Biochemist: The target is the Trp operon repressor, and the binder is a nanobody. Residues are numbered sequentially along each chain.

Target: MTTDPYQSLVKHLTNCTDSTDIEKLLSALLTDKEQHDIANRIRIFDLLDRGITQRDISEQLGVGIATVSRGAKAKQSHDVSALLATHRDHS

Starting nanobody, our first parent: QVKLQQSGGGLVQPGGSLRLSCAASESLSKFYLMGWYRQAPGNQRELVATIKENGGTNYADSVKGRFTISRDNAKNTVYLQMNNLEPGDTAVYYCNLLPISLSEGYYDYWGQGTQVTVSS

This is the structural model for those sequences.
């Protein structure tokens, strides 16, 4: 565990209880562009789940079709239902 | 800010029908995607039906053939016609409108929720 930096990150995130600490961690690990790309991945998941075509998603978000296609493959390969539930849980 | 006012829910026997309404405080032409979601106690909110600005519709498998989404642009209102209701349709129903331009951020507008109860 402690010799694999990626597993160190996973373990640390599991132990975080404060969203501010998580935000600081992500700011240290990711550039602004990388954070934006992650947010776009979640937007792509949400729109795909709503039945919107990849082409329409590309046009609506202003992202390249290759980016949308990679998001679609990731959604097919991973269970993102809990993430989408969190994203859709608004006040 | 857009406000959504829902109406039309209630208690109905199995096999009955209800029509849900969601009136927007702005023109529906400002929205790309309009839809209905539902949430039963202890469950995640789930998609029921959507209608795009071009009129294209999408339905959850569990409601196909029984529910119809529609809109009236003159009244700025989105509808969900629910026929042949089953106890499994019991939930709070939420309307959701997604703006046509996402360049200002990804903003969904949600209605206040309408209880639908199908009692045996």
């Amino acid at each position: 565990m402690t010799t694999d930096p990626y597993q160190s990150l996973v373990k640390h995130l599991t132990n975080c209880t404060d969203s501010t600490d998580i935000e600081k961690l992500l700011s240290a690990l990711l550039t602004d562009k990388e954070q934006h790309d992650i947010a776009n991945r979640i937007r792509i998941f949400d729109l795909l789940d709503r039945g919107i075509t990849q082409r329409d998603i590309s046009e609506q978000l202003g992202v390249g079709i290759a980016t949308v296609s990679r998001g679609a493959k990731a959604k097919q390969s991973h269970d993102v239902s809990a993430l989408l539930a969190t994203h859709r849980d608004h006040s | 800010q857009v406000k959504l006012q829902q109406s039309g829910g209630g208690l109905v026997q199995p096999g009955g029908s209800l029509r849900l309404s969601c009136a927007a405080s702005e023109s529906l032409s400002k929205f790309y995607l309009m839809g209905w979601y539902r949430q039963a106690p202890g469950n995640q909110r789930e998609l029921v039906a959507t209608i795009k600005e071009n009129g294209g519709t999408n339905y959850a498998d569990s409601v196909k053939g029984r529910f119809t989404i529609s809109r009236d642009n003159a009244k700025n209102t989105v509808y969900l016609q629910m026929n042949n209701l089953e106890p499994g349709d019991t939930a709070v129903y939420y309307c959701n409108l997604l703006p046509i331009s996402l360049s200002e951020g990804y903003y969904d507008y949600w209605g206040q929720g309408t209880q639908v109860t199908v009692s045996s």

Structural biologist: Everything we say about structure or binding comes from computational prediction; none of it has been measured at the bench.

Biochemist: Take the triple mutant L33P, Y107E, D108E, with the first change in CDR1 and the others in CDR3. If the parent acquires all three, which way would binding move?

Structural biologist: Downward, most likely; the prediction is plainly worse, so the parent stays. In the parent, L33 rests against the target's R50 and I52. D108 forms a salt bridge with R50, though it also sits near the like-charged D46, and Y107 has no steady contact. The mutant's pose is too uncertain to show what replaces these. Proline may stiffen the CDR1 loop unfavorably, but the three effects can't be separated.

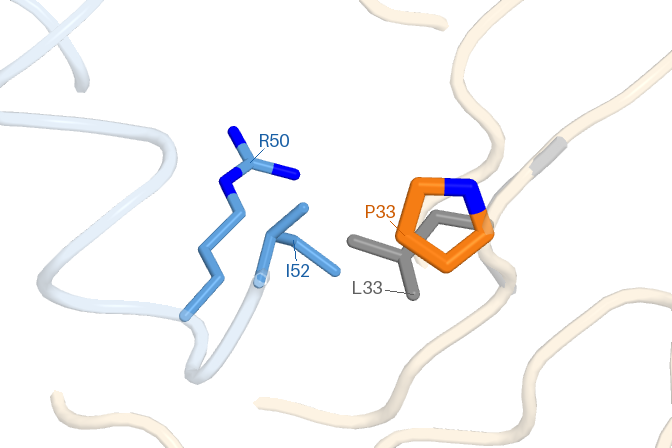
L33P in the mutant, laid onto the parent's pose, with the old side chain gray, the new one orange and the target's R50 and I52 blue. The close-ups each come from a single predicted structure, whose polar contacts are dashed; the text goes by what most predictions agree on, which may be fewer bonds.

Biochemist: Now D108T alone, in the same parent. Is binding to the target enhanced?

Structural biologist: No, it is predicted to be diminished, and the parent is kept. With a single mutation, the loss belongs to this position. Threonine carries no charge, so it can't keep D108's salt bridge with the target's R50. That probably outweighs any relief from moving a negative charge away from D46. The mutant's own contacts aren't reliably placed.

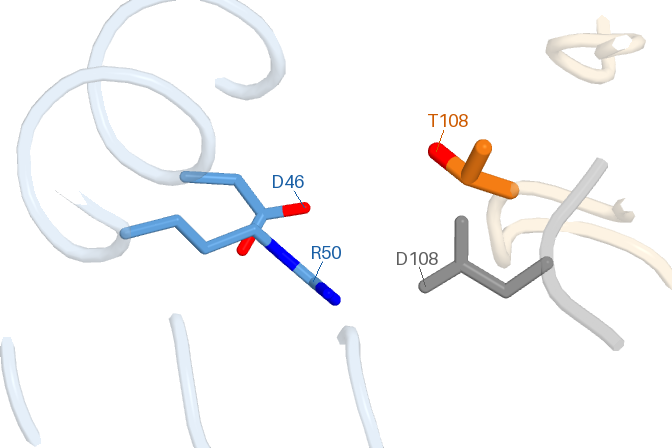
D108T, shown with target residues D46 and R50.

Biochemist: Next, N58S in CDR2 with N96D and L102I in CDR3. Does this combination reduce the binder's affinity for the target?

Structural biologist: Yes, the model expects a reduction, so the parent is unchanged. N58's side chain hydrogen-bonds to the backbone of the target's R50, N96 hydrogen-bonds to R50, and L102 sits against Q60 and L61. Serine is shorter than asparagine, so the N58 contact may be lost. The new pose is unclear, though, and the blame can't be assigned to one mutation.

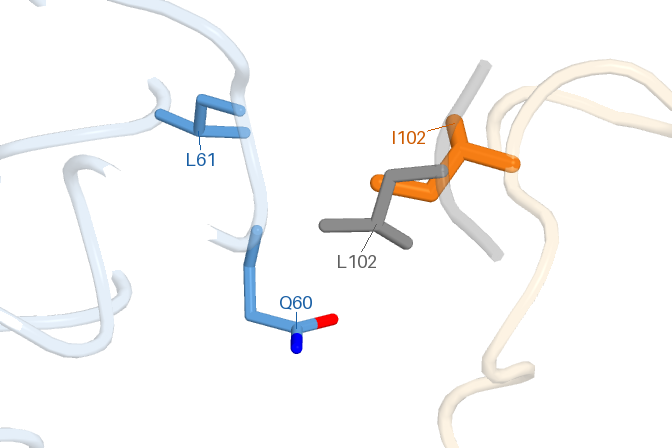
L102I, laid onto the parent's pose, with target residues Q60 and L61.

Biochemist: Briefly: L33P, Y106E and Y107E together, and binding?

Structural biologist: Impairs it, by prediction, and the parent stays. Y106 is a major CDR3 contact: it lies against the target's R43, L47 and H87 and hydrogen-bonds to D46. Glutamate there would put a negative charge near D46, a likely source of repulsion. L33P also puts the R50 and I52 contact at risk, while Y107 has no steady partner to lose. No trustworthy pose separates the three.

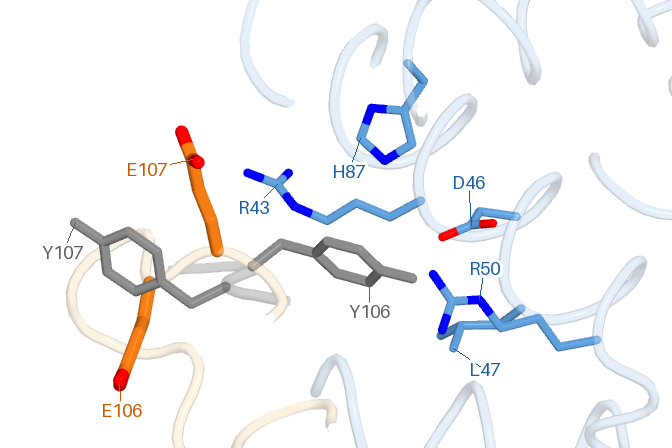
Y106E and Y107E, laid onto the parent's pose, with target residues R43, D46, L47, R50 and H87.

Biochemist: Consider I100S, S101N and S103K, all in CDR3. Would they make the binder better?

Structural biologist: Probably, yes; the predicted binding improves, and all three mutations enter the new parent. I100 only grazes the target's Q60, and S100 does the same. N101 gains a slight touch on Q60, where S101 had no steady contact. K103 now lies against G62, which S103 didn't reach. Lysine's greater length plausibly helps, though the three changes came together. Y106 loses its contact with the target's L47, so the gain isn't free.

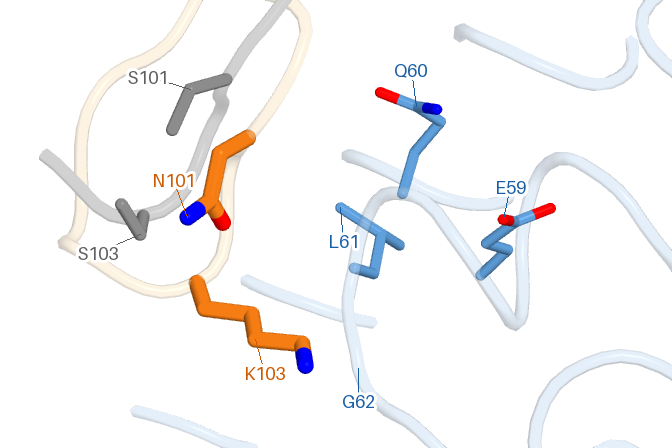
S101N and S103K, with target residues E59, Q60, L61 and G62.

Biochemist: In that new parent, does N58S with S100N and D108T confer improved recognition of the target?

Structural biologist: No, recognition is predicted to worsen by a large margin, and the parent holds. N58 now has only a light contact with the target's R50, and S100 a light one with Q60. D108 still has its salt bridge with R50. Losing that charge is the likeliest problem, in line with D108T on its own, but the uncertain pose leaves the other two shares open.

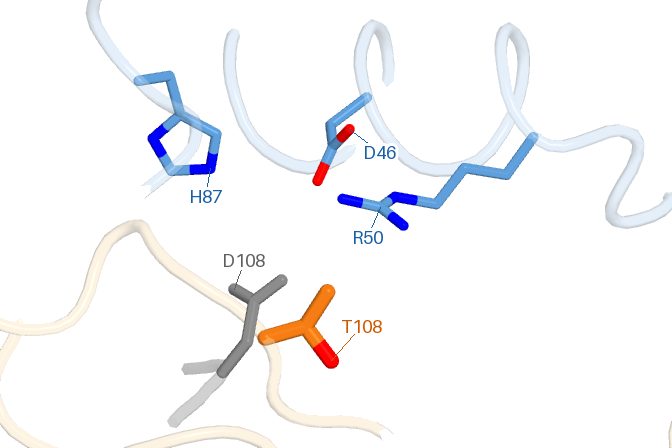
D108T, with target residues D46, R50 and H87.

Biochemist: Suppose the parent acquires E53I in CDR2 plus K103S and D108E in CDR3. Which direction would binding move?

Structural biologist: Downward, most likely, so nothing is carried forward. E53 has no steady contact to lose. K103S removes the long side chain that reaches the target's G62, which may matter. D108E keeps the negative charge but lengthens the side chain, and the model can't settle whether the salt bridge with R50 survives. The separate contributions stay unknown.

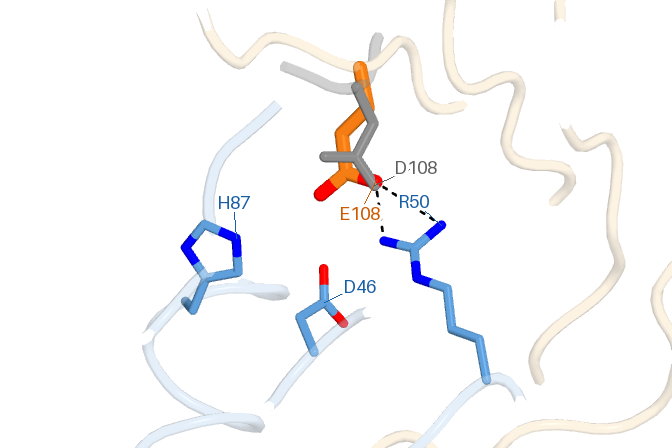
D108E, with target residues D46, R50 and H87.

Biochemist: Is binding enhanced by K52D in CDR2 with Y106V and D108H in CDR3?

Structural biologist: No, it is predicted to be greatly diminished, and the parent remains. K52 lies near the target's D56, Y106 lightly touches R43, and D108 pairs with R50. K52D swaps an attractive charge for a repulsive one near D56, a plausible part of the loss. Still, all three positions changed, and none has a dependable new pose.

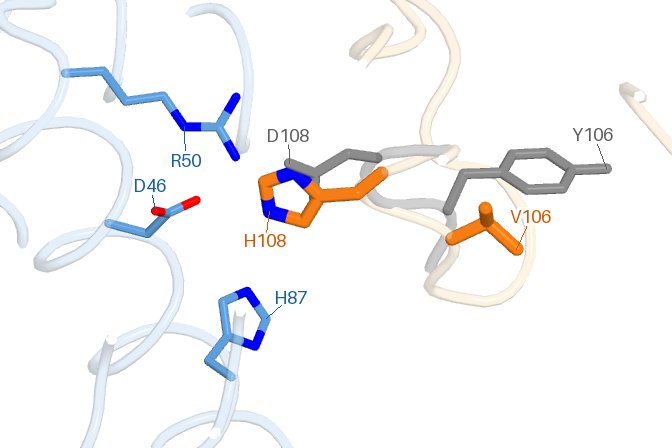
Y106V and D108H, laid onto the parent's pose, with target residues D46, R50 and H87.

Biochemist: Y107R is a single mutation in CDR3. Does it reduce affinity for the target?

Structural biologist: Yes, a reduction is predicted, and the parent keeps Y107. In this parent, Y107 lies against the target's R43, D46 and H87 and hydrogen-bonds to D46. R107 finds no steady contact. Y106 picks up the target's L47 and L61, but that doesn't appear to compensate. Arginine lacks tyrosine's aromatic ring, and its positive charge may be unwelcome near R43.

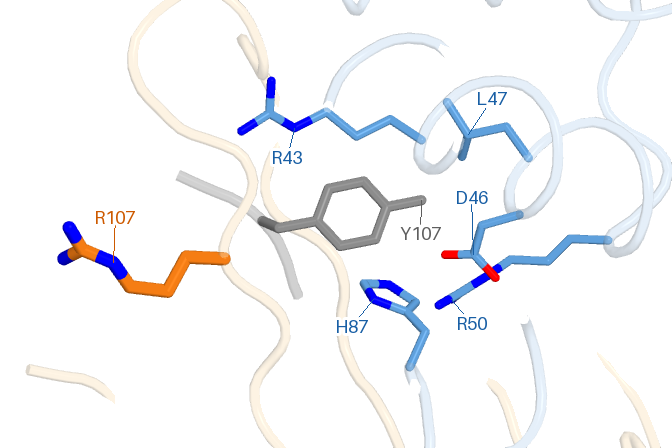
Y107R, with target residues R43, D46, L47, R50 and H87.

Biochemist: Briefly: L98V, S100F and Y107F, all in CDR3, and binding?

Structural biologist: Impairs it badly, according to the model, so the parent stands. L98 lightly touches the target's L47 and R50, and S100 grazes Q60. Y107F keeps the ring but loses the hydroxyl, so the hydrogen bond to D46 can't form. That is a reasonable suspect, but only one of three, with no clear pose to decide between them.

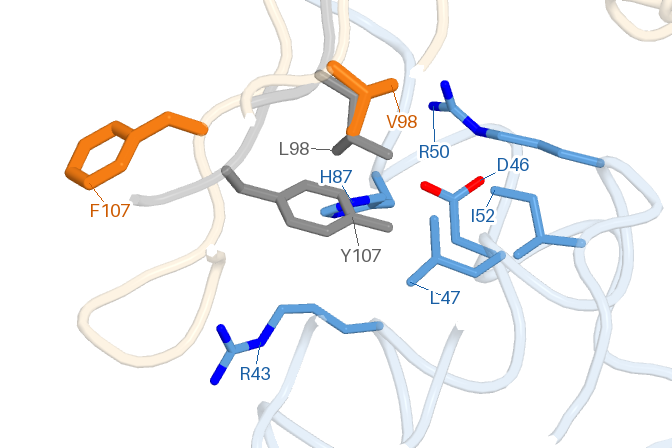
L98V and Y107F, with target residues R43, D46, L47, R50, I52 and H87.

Biochemist: Y32L and L33V in CDR1, with N58K in CDR2. Would they make the binder better?

Structural biologist: Probably, yes; binding is predicted to improve, and all three join the parent. L32 keeps contact with the target's I52 and Q60 but gives up Y32's contacts with D56, including a hydrogen bond. V33 still covers R50 and I52. K58 goes from a light touch on R50 to lying against D49, with its side chain hydrogen-bonded to D49's backbone. Lysine's reach and positive charge suit that acidic residue. T50 and K52 gain hydrogen bonds to the backbones of R50 and G51, while Y37 loses its hydrogen bond to R50. The gain belongs to the set, not to any one mutation.

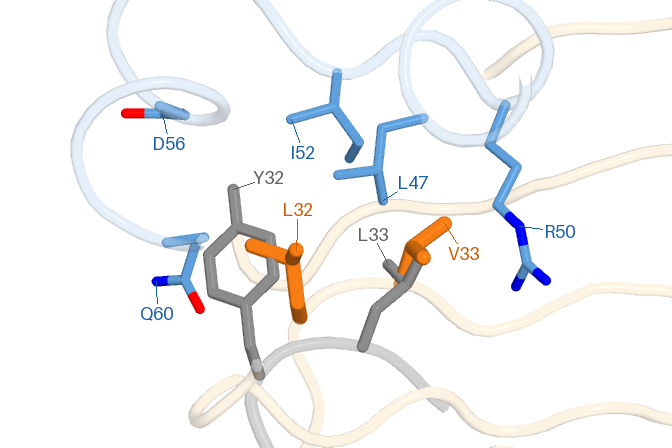
Y32L and L33V, with target residues L47, R50, I52, D56 and Q60.

Biochemist: From this parent, does L32E with N96S and S100P confer improved recognition?

Structural biologist: No, recognition is predicted to worsen greatly, and the parent is retained. L32 sits against the target's I52 and Q60, N96 hydrogen-bonds to R50, and S100 only brushes Q60. Glutamate would put a charge beside greasy I52, a probable mismatch. The mutant's pose is unclear, so N96S and S100P can't be judged from this result.

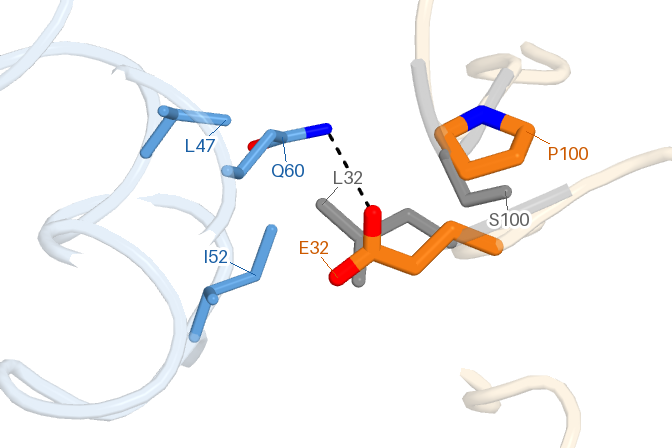
L32E and S100P, with target residues L47, I52 and Q60.

Biochemist: If the parent acquires K58S in CDR2 and N96L and G105D in CDR3, which way does binding go?

Structural biologist: Downward, most likely, and by a lot; the parent doesn't change. K58 lies against the target's D49 and its side chain bonds to D49's backbone. Serine is too short to offer the same reach, a likely cost. N96L also removes a polar side chain facing R50, while G105 had no steady contact. The contributions remain entangled.

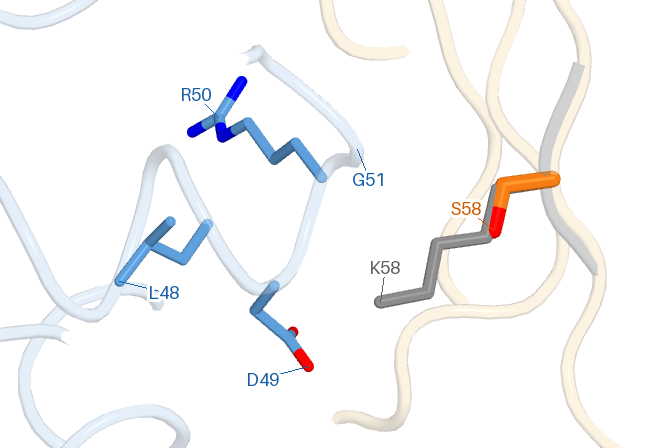
K58S, laid onto the parent's pose, with target residues L48, D49, R50 and G51.

Biochemist: Is binding enhanced by V33R in CDR1, T50L in CDR2 and L102Y in CDR3?

Structural biologist: No, it is predicted to be strongly diminished, so the parent carries on. V33 and T50 both contact the target's R50, and T50 also hydrogen-bonds to its backbone. L102 covers L47, Q60 and L61. V33R would bring a second positive charge up to R50, where repulsion is likely. With no firm pose, T50L and L102Y may share the blame.

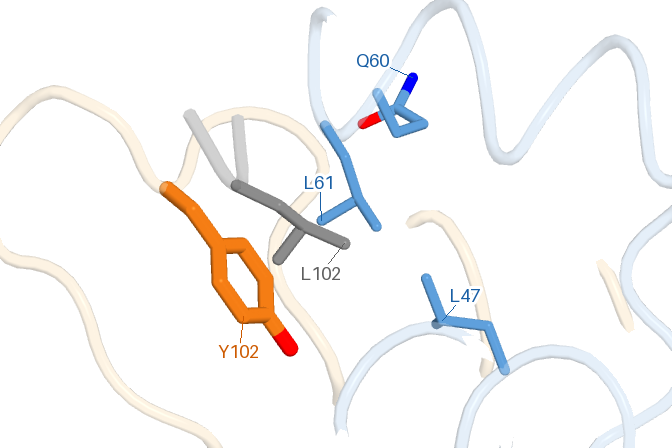
L102Y, laid onto the parent's pose, with target residues L47, Q60 and L61.

Biochemist: L102N alone, then. Does it reduce the binder's affinity?

Structural biologist: Yes, and the predicted reduction is large; L102 stays in the parent. L102 fills a greasy spot against the target's L47 and L61 and also touches Q60. N102 manages only a faint contact with Q60, probably because a polar side chain suits those leucines poorly. Contacts elsewhere go too: K52 to G51's backbone, K58 against D49, and a backbone-to-backbone hydrogen bond between K103 and Q60.

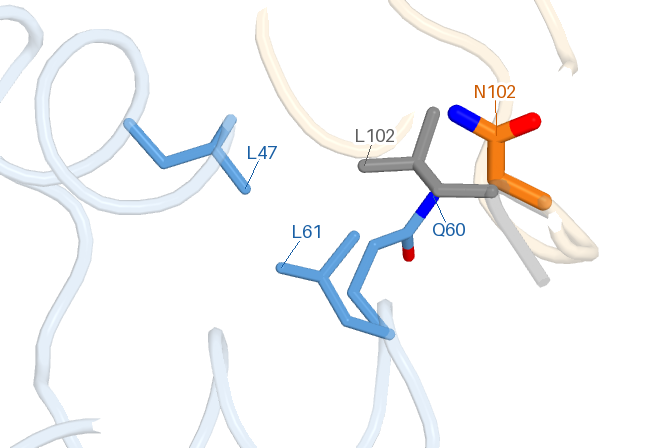
L102N, with target residues L47, Q60 and L61.

Biochemist: Briefly: N96S by itself, and binding?

Structural biologist: Improves it, by prediction, so S96 enters the parent. The contacts don't readily explain why. N96 hydrogen-bonds to the target's R50, whereas S96 barely meets it, and the binder's own L47 also lets go of R50. The one recorded gain is Y106 settling against D46. Perhaps the smaller side chain lets CDR3 sit better, but that is a guess.

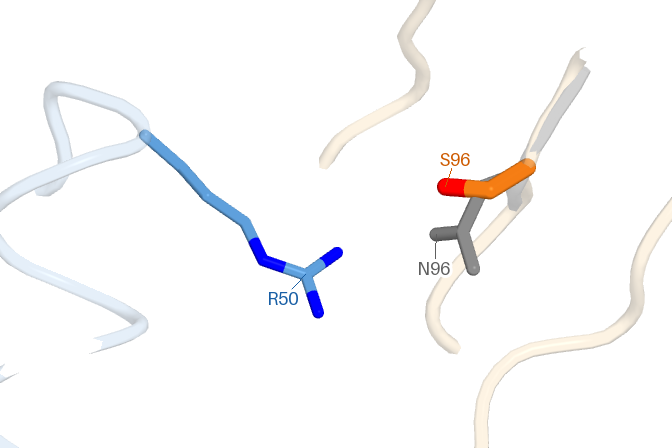
N96S, with target residue R50.

Biochemist: Last, L32Y, which restores the original CDR1 residue, with K103S and Y106E in CDR3. Would they make the binder better?

Structural biologist: Probably not; it looks far worse, and the parent survives. L32 covers the target's I52 and Q60, and K103 lies against L61. Y106 spans R43, D46, L47 and H87 and hydrogen-bonds to D46. Y106E would set like charges against each other at D46, the likeliest harm, though the pose is uncertain and the mutations came as a set.

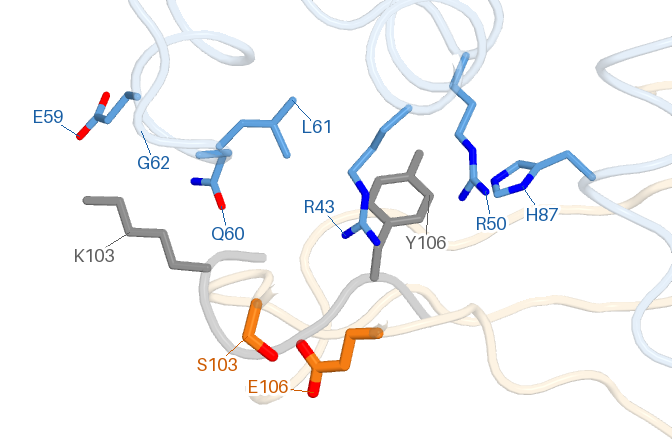
K103S and Y106E, with target residues R43, R50, E59, Q60, L61, G62 and H87.

Biochemist: Which design is the overall best?

Structural biologist: The parent carrying Y32L, L33V, N58K, N96S, I100S, S101N and S103K. It is predicted to bind far better than the start, with moderate confidence in its interface.

Final nanobody: QVKLQQSGGGLVQPGGSLRLSCAASESLSKFLVMGWYRQAPGNQRELVATIKENGGTKYADSVKGRFTISRDNAKNTVYLQMNNLEPGDTAVYYCSLLPSNLKEGYYDYWGQGTQVTVSS

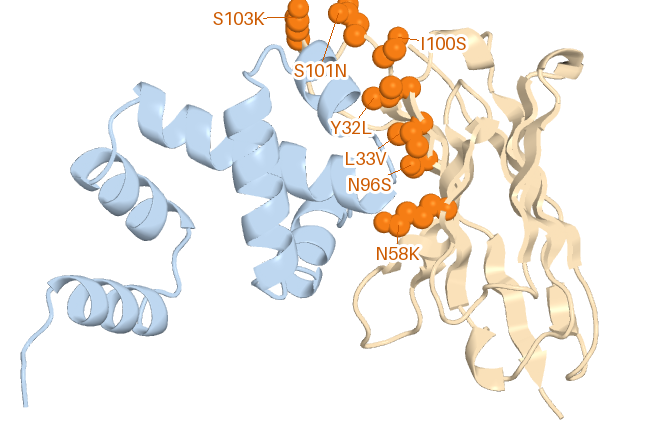
The whole final complex, with the target pale blue, the binder pale orange and the side chains that differ from the start shown as orange spheres.

Biochemist: So what does this target want from a binder?

Structural biologist: The predictions favor a greasy CDR3 residue at 102, against the target's L47 and L61. Leucine is the best seen; asparagine alone costs a lot, and isoleucine and tyrosine appeared only in losing sets. They also favor aspartate at 108 to pair with R50. Threonine alone fails there, while glutamate and histidine were never tested alone.

Biochemist: And the tyrosines?

Structural biologist: Keep both. Y106 or Y107 covers R43, D46 and H87, depending on the parent, with a hydrogen bond to D46. Y107R alone is unfavorable, and every set that replaced Y106 lost, including two that put glutamate there.

Biochemist: What about the other loops?

Structural biologist: Small or medium greasy side chains at 32 and 33 suit I52 and the neighboring surface, and lysine at 58 suits D49. Those gains arrived together, so their shares are unknown. T50 and K52 are worth keeping for their bonds to the target's backbone. At 96, serine is favored even though it gives up a hydrogen bond, a reminder that counting contacts isn't enough. Lysine at 103 looks useful, but it too was only tested in sets. Above all, avoid negative charge near D46 or D56 unless, like D108, it has R50 to pair with, and avoid adding positive charge beside R50.